Designing a minibinder against a calcineurin-like phosphoesterase

Target, a calcineurin-like phosphoesterase domain-containing protein from Paenibacillus baekrokdamisoli: MHSSGGLFHVPLCIIIGFPFFHEDSHHIYVHAGLNPQYENWKEQTKHEFMYIKEPFLNHPTTVDKIVVFGHTKAMDIHGKADVWFGGDKIGIDGGCAYGLQLNCLEIRGKNDYAVYSVNCSHHEQPSEADGIVLKKR

Starting binder, 91 residues: MSEEERRRARAEAVQRRLKLLLELISKPRDMAAPGSDRPPKRPAPDFVKVVITADEDYDDGDGRGKARREFIVAVPVLDEEILEAILRRLQ

Predicted complex (target, then binder):
């Protein structure tokens, strides 16, 4: 019951199978983004929810909430795998499938965030050295 | 203990959990081709919201319950059953 060293006692709550999006008080969570040309962003096509890059990435959003998104990895947006803070949107995809990193955004409250990451390099085959480096960097 | 030391300890605890999560989601489960960097795709979103409730180093001065934090992670597409099994391992 009591963990003697843990700062976390953590039950996880996972929301699986977003139809296209999820909302809380201050954020909209979408797979890829929101097309700013819609007045009602919920009317976007499924394809847009899942695959959009432009004009979402290069235009301000038109919603009152911060848009948290993946699909386009942060490395492609600001040149590093760390979480990208665009002001109106937050790109959390660290490109783990490409061997970069797994990002985590901690939401402490409205506009109060912390970021964490772990490297994904060579994690799939730890006994092989076919990659560039060991995991101990 | 200084506040900076508390923050560092918290960050280490979060990192430990992320590393365990990464290990669990990276295991091959199906007929994924060897050498593939991506798990097999399934008809589910390829990122999920993970809410982690932390008993923060603060019950703070009010002593009311624990700080509740939400952690958002983009993970590969996984079956709900696999995600539930991962959740049990992370507790």
């Amino acid at each position: 019951m009591h963990s003697s060293g843990g700062l976390f006692h953590v039950p996880l709550c996972i929301i699986i199978g977003f139809p296209f999006f999820h909302e809380d008080s201050h954020h909209i969570y979408v797979h890829a983004g929101l097309n700013p040309q819609y007045e009602n962003w919920k009317e976007q096509t499924k394809h847009e929810f899942m695959y959009i890059k432009e004009p979402f990435l290069n235009h301000p959003t038109t919603v009152d909430k911060i848009v948290v998104f993946g699909h386009t990895k942060a490395m492609d947006i600001h040149g590093k795998a760390d979480v990208w803070f665009g002001g109106d949107k937050i790109g959390i995809d660290g490109g783990c499938a490409y061997g970069l990193q797994l990002n985590c955004l901690e939401i402490r409250g409205k506009n109060d965030y912390a970021v964490y990451s772990v490297n994904c390099s060579h994690h799939e085959q730890p006994s092989e050295a076919d990659g560039i480096v060991l995991k101990k960097r | 203990m200084s506040e900076e030391e508390r923050r560092r300890a918290r960050a280490e605890a979060v990192q430990r959990r992320l590393k365990l999560l990464l290990e669990l989601i990276s295991k091959p489960r199906d007929m994924a081709a060897p050498g593939s960097d991506r798990p097999p795709k399934r008809p589910a979103p390829d990122f999920v919201k993970v809410v982690i409730t932390a008993d923060e180093d603060y019950d703070d001065g009010d002593g009311r319950g624990k700080a509740r934090r939400e952690f958002i992670v983009a993970v590969p597409v996984l079956d709900e059953e696999i995600l539930e099994a991962i959740l049990r391992r992370l507790q």

The site was largely hydrophobic and rich in strands. In the starting model, the binder's first strand paired with target C13 and I15, and its second with target L105 and I107. Its first helix lay across target C104, Y116 and V118, its second covered target L12, I14 and I16, and a loop reached target H31. All structures and effects on binding described here came from calculation, and none was measured. Each design was built on the best so far, the incumbent, and compared with it.

1. L18W/F47N sharply decreased predicted affinity. Binder L18, in the first helix, had rested against target C104, Y116 and V118, and loop residue F47 against target H31 and I92. The variant could not be placed reliably, so either crowding by tryptophan or loss of the phenyl ring might have been responsible.

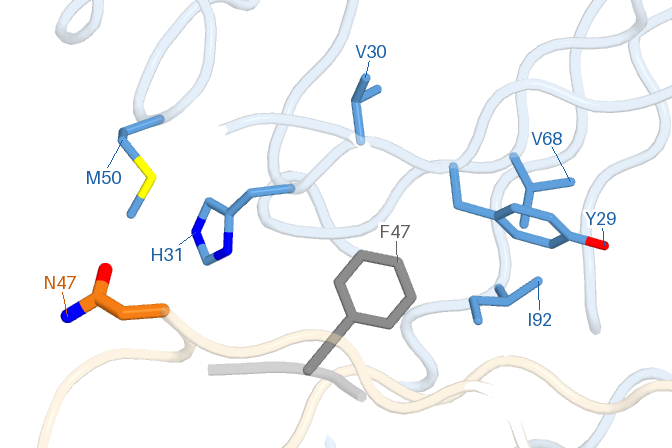
F47N, with the variant laid onto the earlier pose near target Y29, H31 and I92; the old side chain is gray, the new one orange and target residues blue. Here and below, any dashes link polar atoms that lie close in one sampled model; some don't hold up in repeat predictions, and the text doesn't count them.

2. D37F/F71N/A74W/E80L was disfavored by the calculation. On the second strand, asparagine gave up the contacts of F71 with target C104 and E106, while W74 still met target I92. Neither F37 nor L80 engaged the target, and the binder moved. Losing the aromatic ring at 71 was a plausible cost, though it was not tested alone.

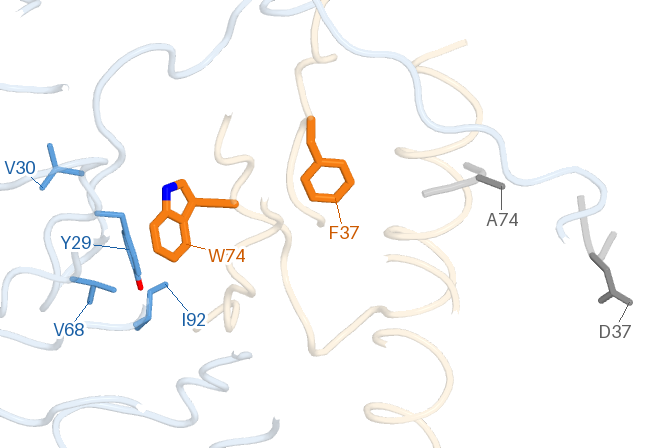
A74W and D37F, with the old binder laid onto the new pose and target Y29, V30, V68 and I92 drawn.

3. L87F left predicted affinity essentially unchanged and was not kept. This second-helix side chain traded target I14 for I15. Binder V51 picked up I14, but binder I52 and L83 lost target L12 and I16, suggesting that the larger ring merely redistributed the hydrophobic contacts.

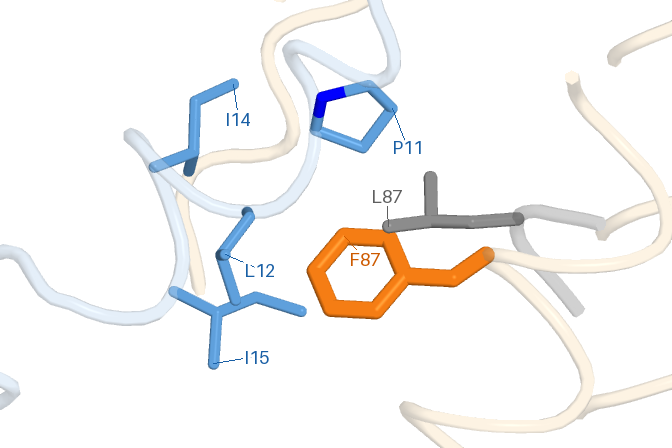
L87F beside target P11, L12, I14 and I15.

4. V50A was predicted to boost binding and became the incumbent. The first-strand valine had touched target L12 and I14, whereas alanine made no lasting contact. Binder K49 gained target V30, while I52 and A74 lost their partners. A smaller side chain may have let the strand settle differently, but the contacts alone did not explain the gain.

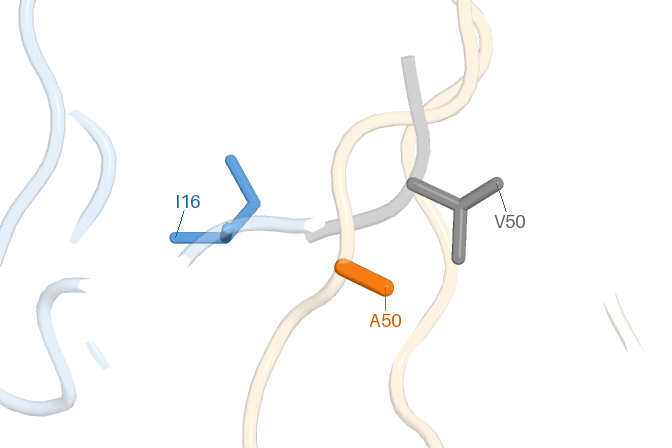
V50A, with the old binder laid onto the new pose and target I16 drawn.

5. E70T increased predicted affinity and was carried forward with V50A. On the second strand, the glutamate had hydrogen-bonded to target Y29 but sat close to the like-charged target D24. Threonine kept only the backbone bond to target I107. The binder repositioned, bringing its L22 onto target L102 and its F47 onto target H71 and D93. Relief of charge repulsion probably helped, as might threonine's preference for strands.

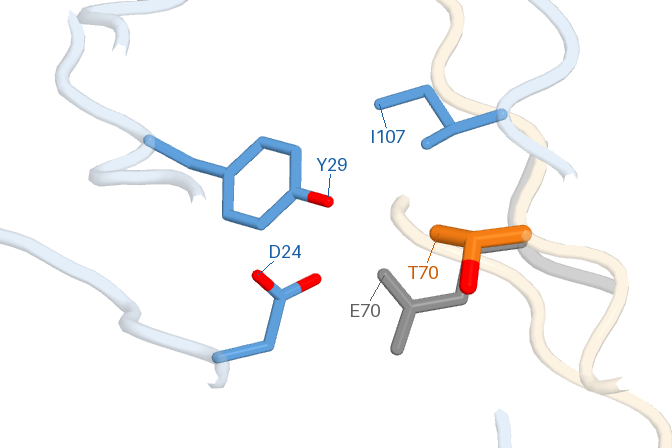
E70T with target D24, Y29 and I107.

6. A54V was predicted to diminish binding. The first-strand alanine had only grazed target V10, P11 and L12. Valine made firmer contact with V10, but the binder shifted, its P45 leaving target H31 and M50 and its F47 leaving H31. One local gain apparently came at the loop's expense.

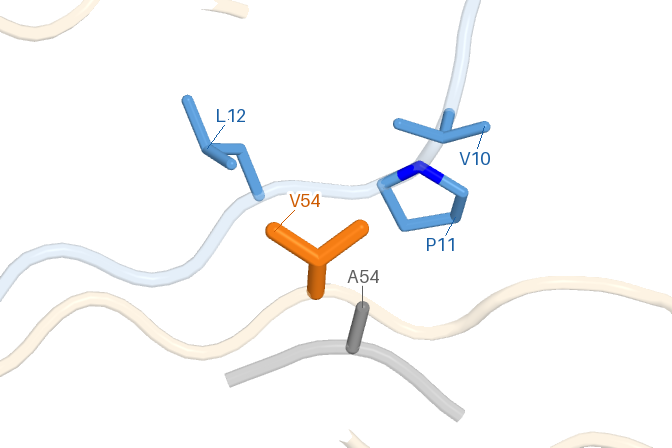
A54V next to target V10, P11 and L12.

7. A11L/L22F/I72F/L87E was strongly disfavored by the calculation, and no dependable complex emerged. Binder A11 had skimmed target Y116, L22 had met target L102, V118 and C120, and I72 had nestled among target Y29, V68, I92 and L105. Enlarging them risked crowding, while E87 put a charge where leucine had covered target I14 and I16. The blame could not be apportioned.

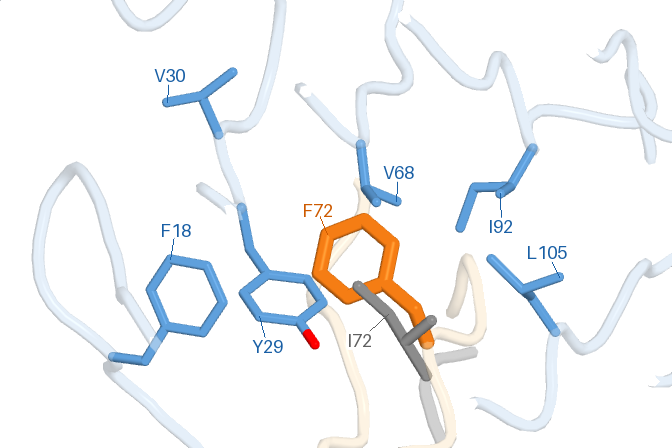
I72F among target F18, Y29, V30, V68, I92 and L105.

8. With R10H/F47H/T53Y/P76I, predicted affinity decreased. H10, in the first helix, escaped the like charge of target R108 and hydrogen-bonded to target E106. However, H47 lost the phenylalanine's contacts with target H31, G70, H71 and D93, and Y53 lost the backbone pairing with target C13. Loop position 76 exchanged target C96 and A97 for I14 as the binder moved. Together, these losses seemed to outweigh the gains.

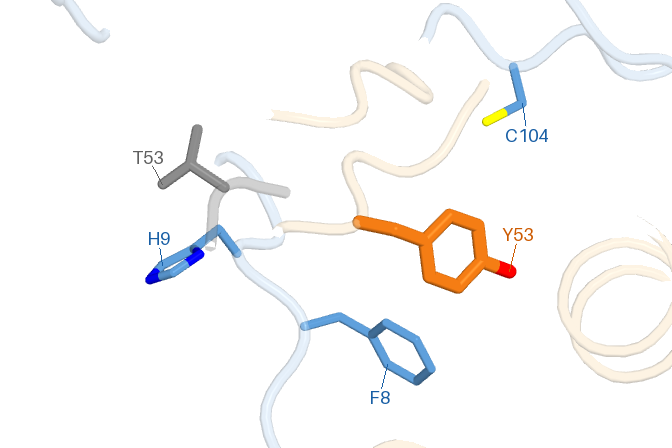
T53Y, with the old binder laid onto the new pose and target F8, H9 and C104 drawn.

9. The calculation disfavored L87V. Leucine had reached target I14 and I16, but valine held neither. The binder shifted, and its L18 and L22 both lost target L102. In this arrangement, the shorter side chain was probably unable to span the gap from the second helix.

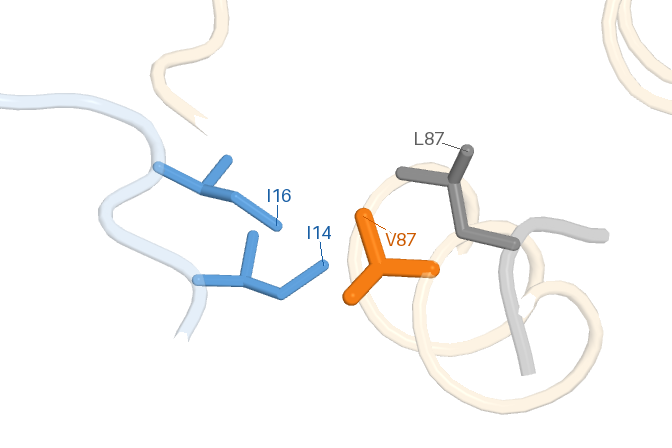
L87V with target I14 and I16.

10. A54V/I72V lowered predicted affinity. V54 only brushed target L12. V72 kept target Y29 and I92 and the backbone bond to L105, but gave up side-chain contact with target V68 and L105. Binder P45 again left target H31 and M50. Since A54V had been disfavored alone, this result said little against I72V.

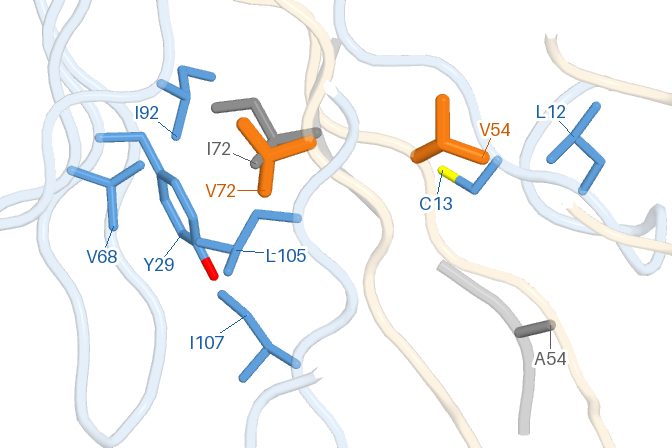
I72V and A54V with target L12, C13, Y29, V68, I92 and L105.

11. P45G/L90M made no appreciable difference to predicted binding and was set aside. Glycine gave up the proline's contacts with target H31 and M50, and methionine lost the marginal touch of L90 on target F8. The proline contacts therefore looked dispensable, and their loss was unlikely to explain the earlier setbacks by itself.

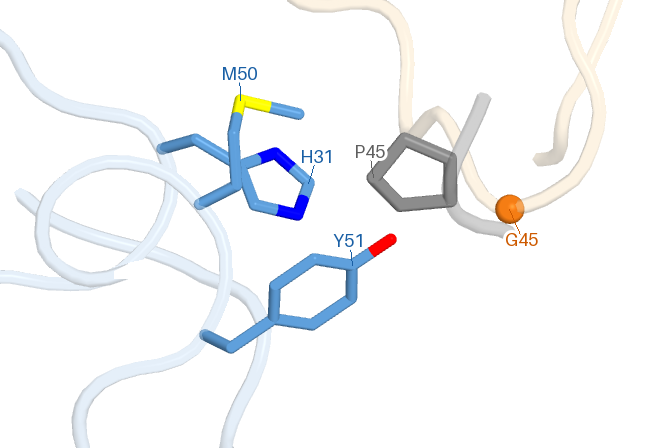
P45G near target H31, M50 and Y51.

12. L90R was predicted to weaken binding. Arginine found no partner at this second-helix position, where leucine had just reached target F8. The binder shifted, gaining a salt bridge from its R10 to target E106 but losing the backbone bond from its K49 to target G17. As methionine had been tolerated, the charge may have been what unsettled this hydrophobic edge.

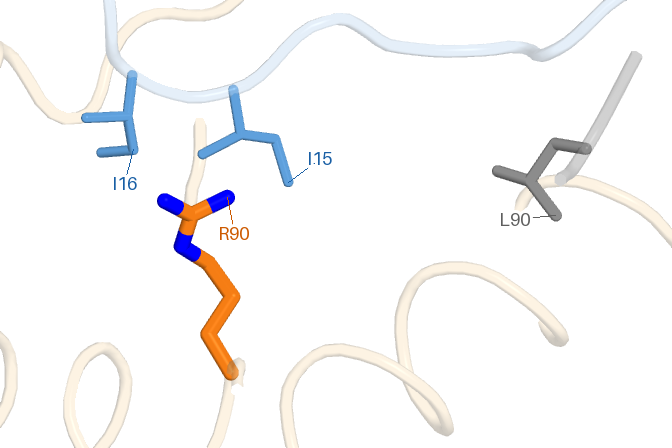
L90R, with the old binder laid onto the new pose and target I15 and I16 drawn.

13. K49M/I72V was favored by the calculation and replaced design 5 as incumbent. The first-strand lysine had lain against target F18, V30 and H31, hydrogen-bonding to H31. Methionine lost those hydrogen bonds, kept F18 and the backbone bond to target G17, and reached target F69. V72 behaved as in design 10. An uncharged chain plausibly suited these aromatic surroundings better, although neither substitution was tested alone.

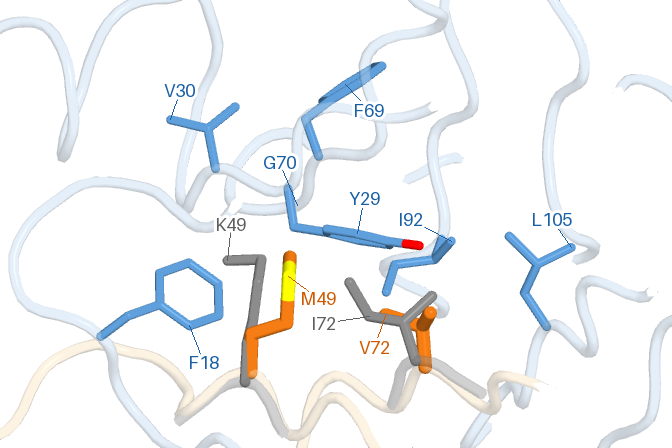
K49M and I72V with target F18, Y29, V30, F69, I92 and L105.

14. L18I/S26Q/V73L/E84R raised predicted affinity further, and all four substitutions were kept. I18 retained target L102, C104, Y116 and V118, L73 retained target L102 and C104, and R84 still lay against target I16. The clearest change was in the first helix, where S26 had made no lasting contact but Q26 hydrogen-bonded to the backbone of target C120 and touched H122. Glutamine's longer reach was an attractive explanation, but its contribution was not isolated.

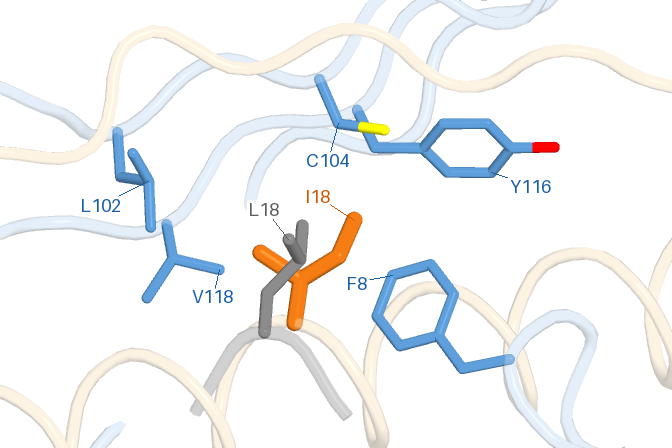
L18I against target F8, L102, C104, Y116 and V118.

15. L87V, on this new background, was roughly neutral in the calculation and was not adopted. Leucine had touched target I14, and valine now met target F8, I14 and I16, while binder R84 gained a hydrogen bond to the I16 backbone. The contrast with design 9 suggested that the length needed here depended on how the helix was seated.

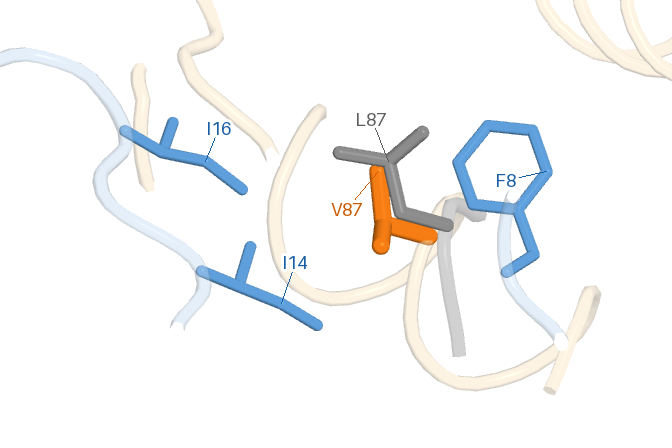
L87V with target F8, I14 and I16.

16. P76I/E80D was predicted to diminish binding greatly. The loop proline had sat against target C96 and A97, whereas isoleucine only skimmed A97. In the second helix, the shorter aspartate lost the glutamate's contact with target G17. The binder moved, breaking its V51 backbone bond to target I15 and its R10 salt bridge to target E106. Proline's rigidity and glutamate's reach may both have mattered.

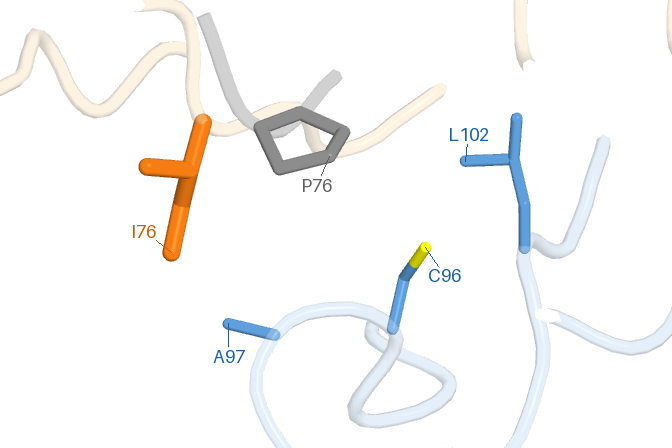
P76I near target C96, A97 and L102.

17. E12Y/K19V/D57T/R68K brought a large decrease in predicted affinity. In the first helix, V19 lost the lysine's contact with target V118, and Y12 found no partner. T57 stayed clear of the target, and K68 lacked the arginine's contact with target L12. The binder shifted, and its Q15 lost a hydrogen bond to the target S117 backbone. The long side chains at 19 and 68 may have served as packing surfaces.

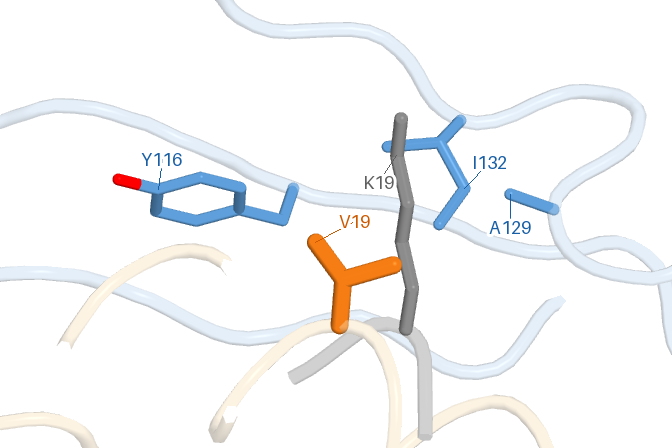
K19V, with the old binder laid onto the new pose and target Y116, A129 and I132 drawn.

18. D46N/V51A/D55N/E80D was heavily disfavored by the calculation. Position 46 made no lasting contact either way. A51 lost the valine's contact with target Y29 and its backbone bond to target I15, N55 slipped off target L12, and D80 again missed target G17. Binder T53 also came unpaired from target C13. The first strand appeared to have loosened, though no single substitution could be blamed.

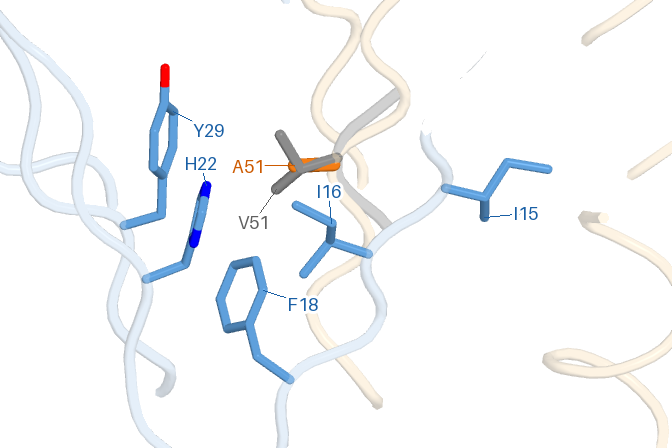
V51A among target I15, I16, F18, H22 and Y29.

Design 14 was the best overall, carrying L18I/S26Q/K49M/V50A/E70T/I72V/V73L/E84R. Its interface was modelled with confidence, and its predicted binding was far better than that of the starting binder.

Final sequence: MSEEERRRARAEAVQRRIKLLLELIQKPRDMAAPGSDRPPKRPAPDFVMAVITADEDYDDGDGRGKARRTFVLAVPVLDEEILRAILRRLQ

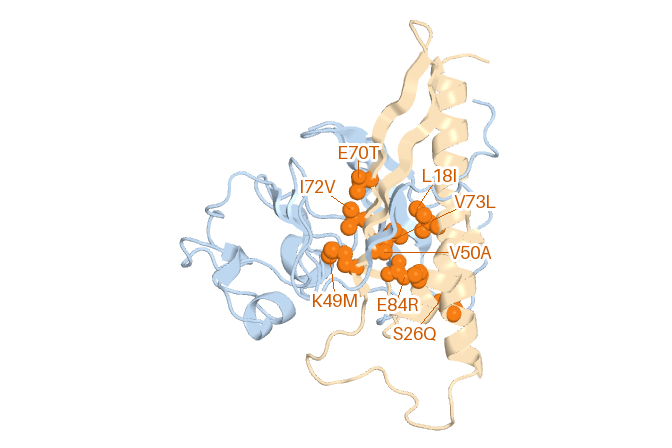
The whole final complex, with the target pale blue, the binder pale orange and side chains that differ from the start as orange spheres.

The predictions favored a binder that paired backbones along two stretches of the target: binder M49, V51 and T53 with target G17, I15 and C13, and binder V72 and T70 with target L105 and I107. Around this frame they favored aliphatic side chains at binder 18, 22 and 73 over target L102, C104 and V118, methionine at 49 beside target F18 and F69, and valine at 72 against target Y29 and I92. Phenylalanines at binder 47 and 71, proline at 76 and glutamate at 80 stayed in every incumbent, and Q15 and Q26 supplied hydrogen bonds to the target backbone, although the evidence for all of these came from combined substitutions.

The clearest single-substitution preferences were for alanine at binder 50, alanine over valine at 54, and threonine over glutamate at 70, near target D24. Position 87 accepted several hydrophobic side chains, depending on the background. The calculations argued against arginine at 90 and, less directly, against bulky aromatics at 18, 22 and 72 or changes that disturbed the strand pairing.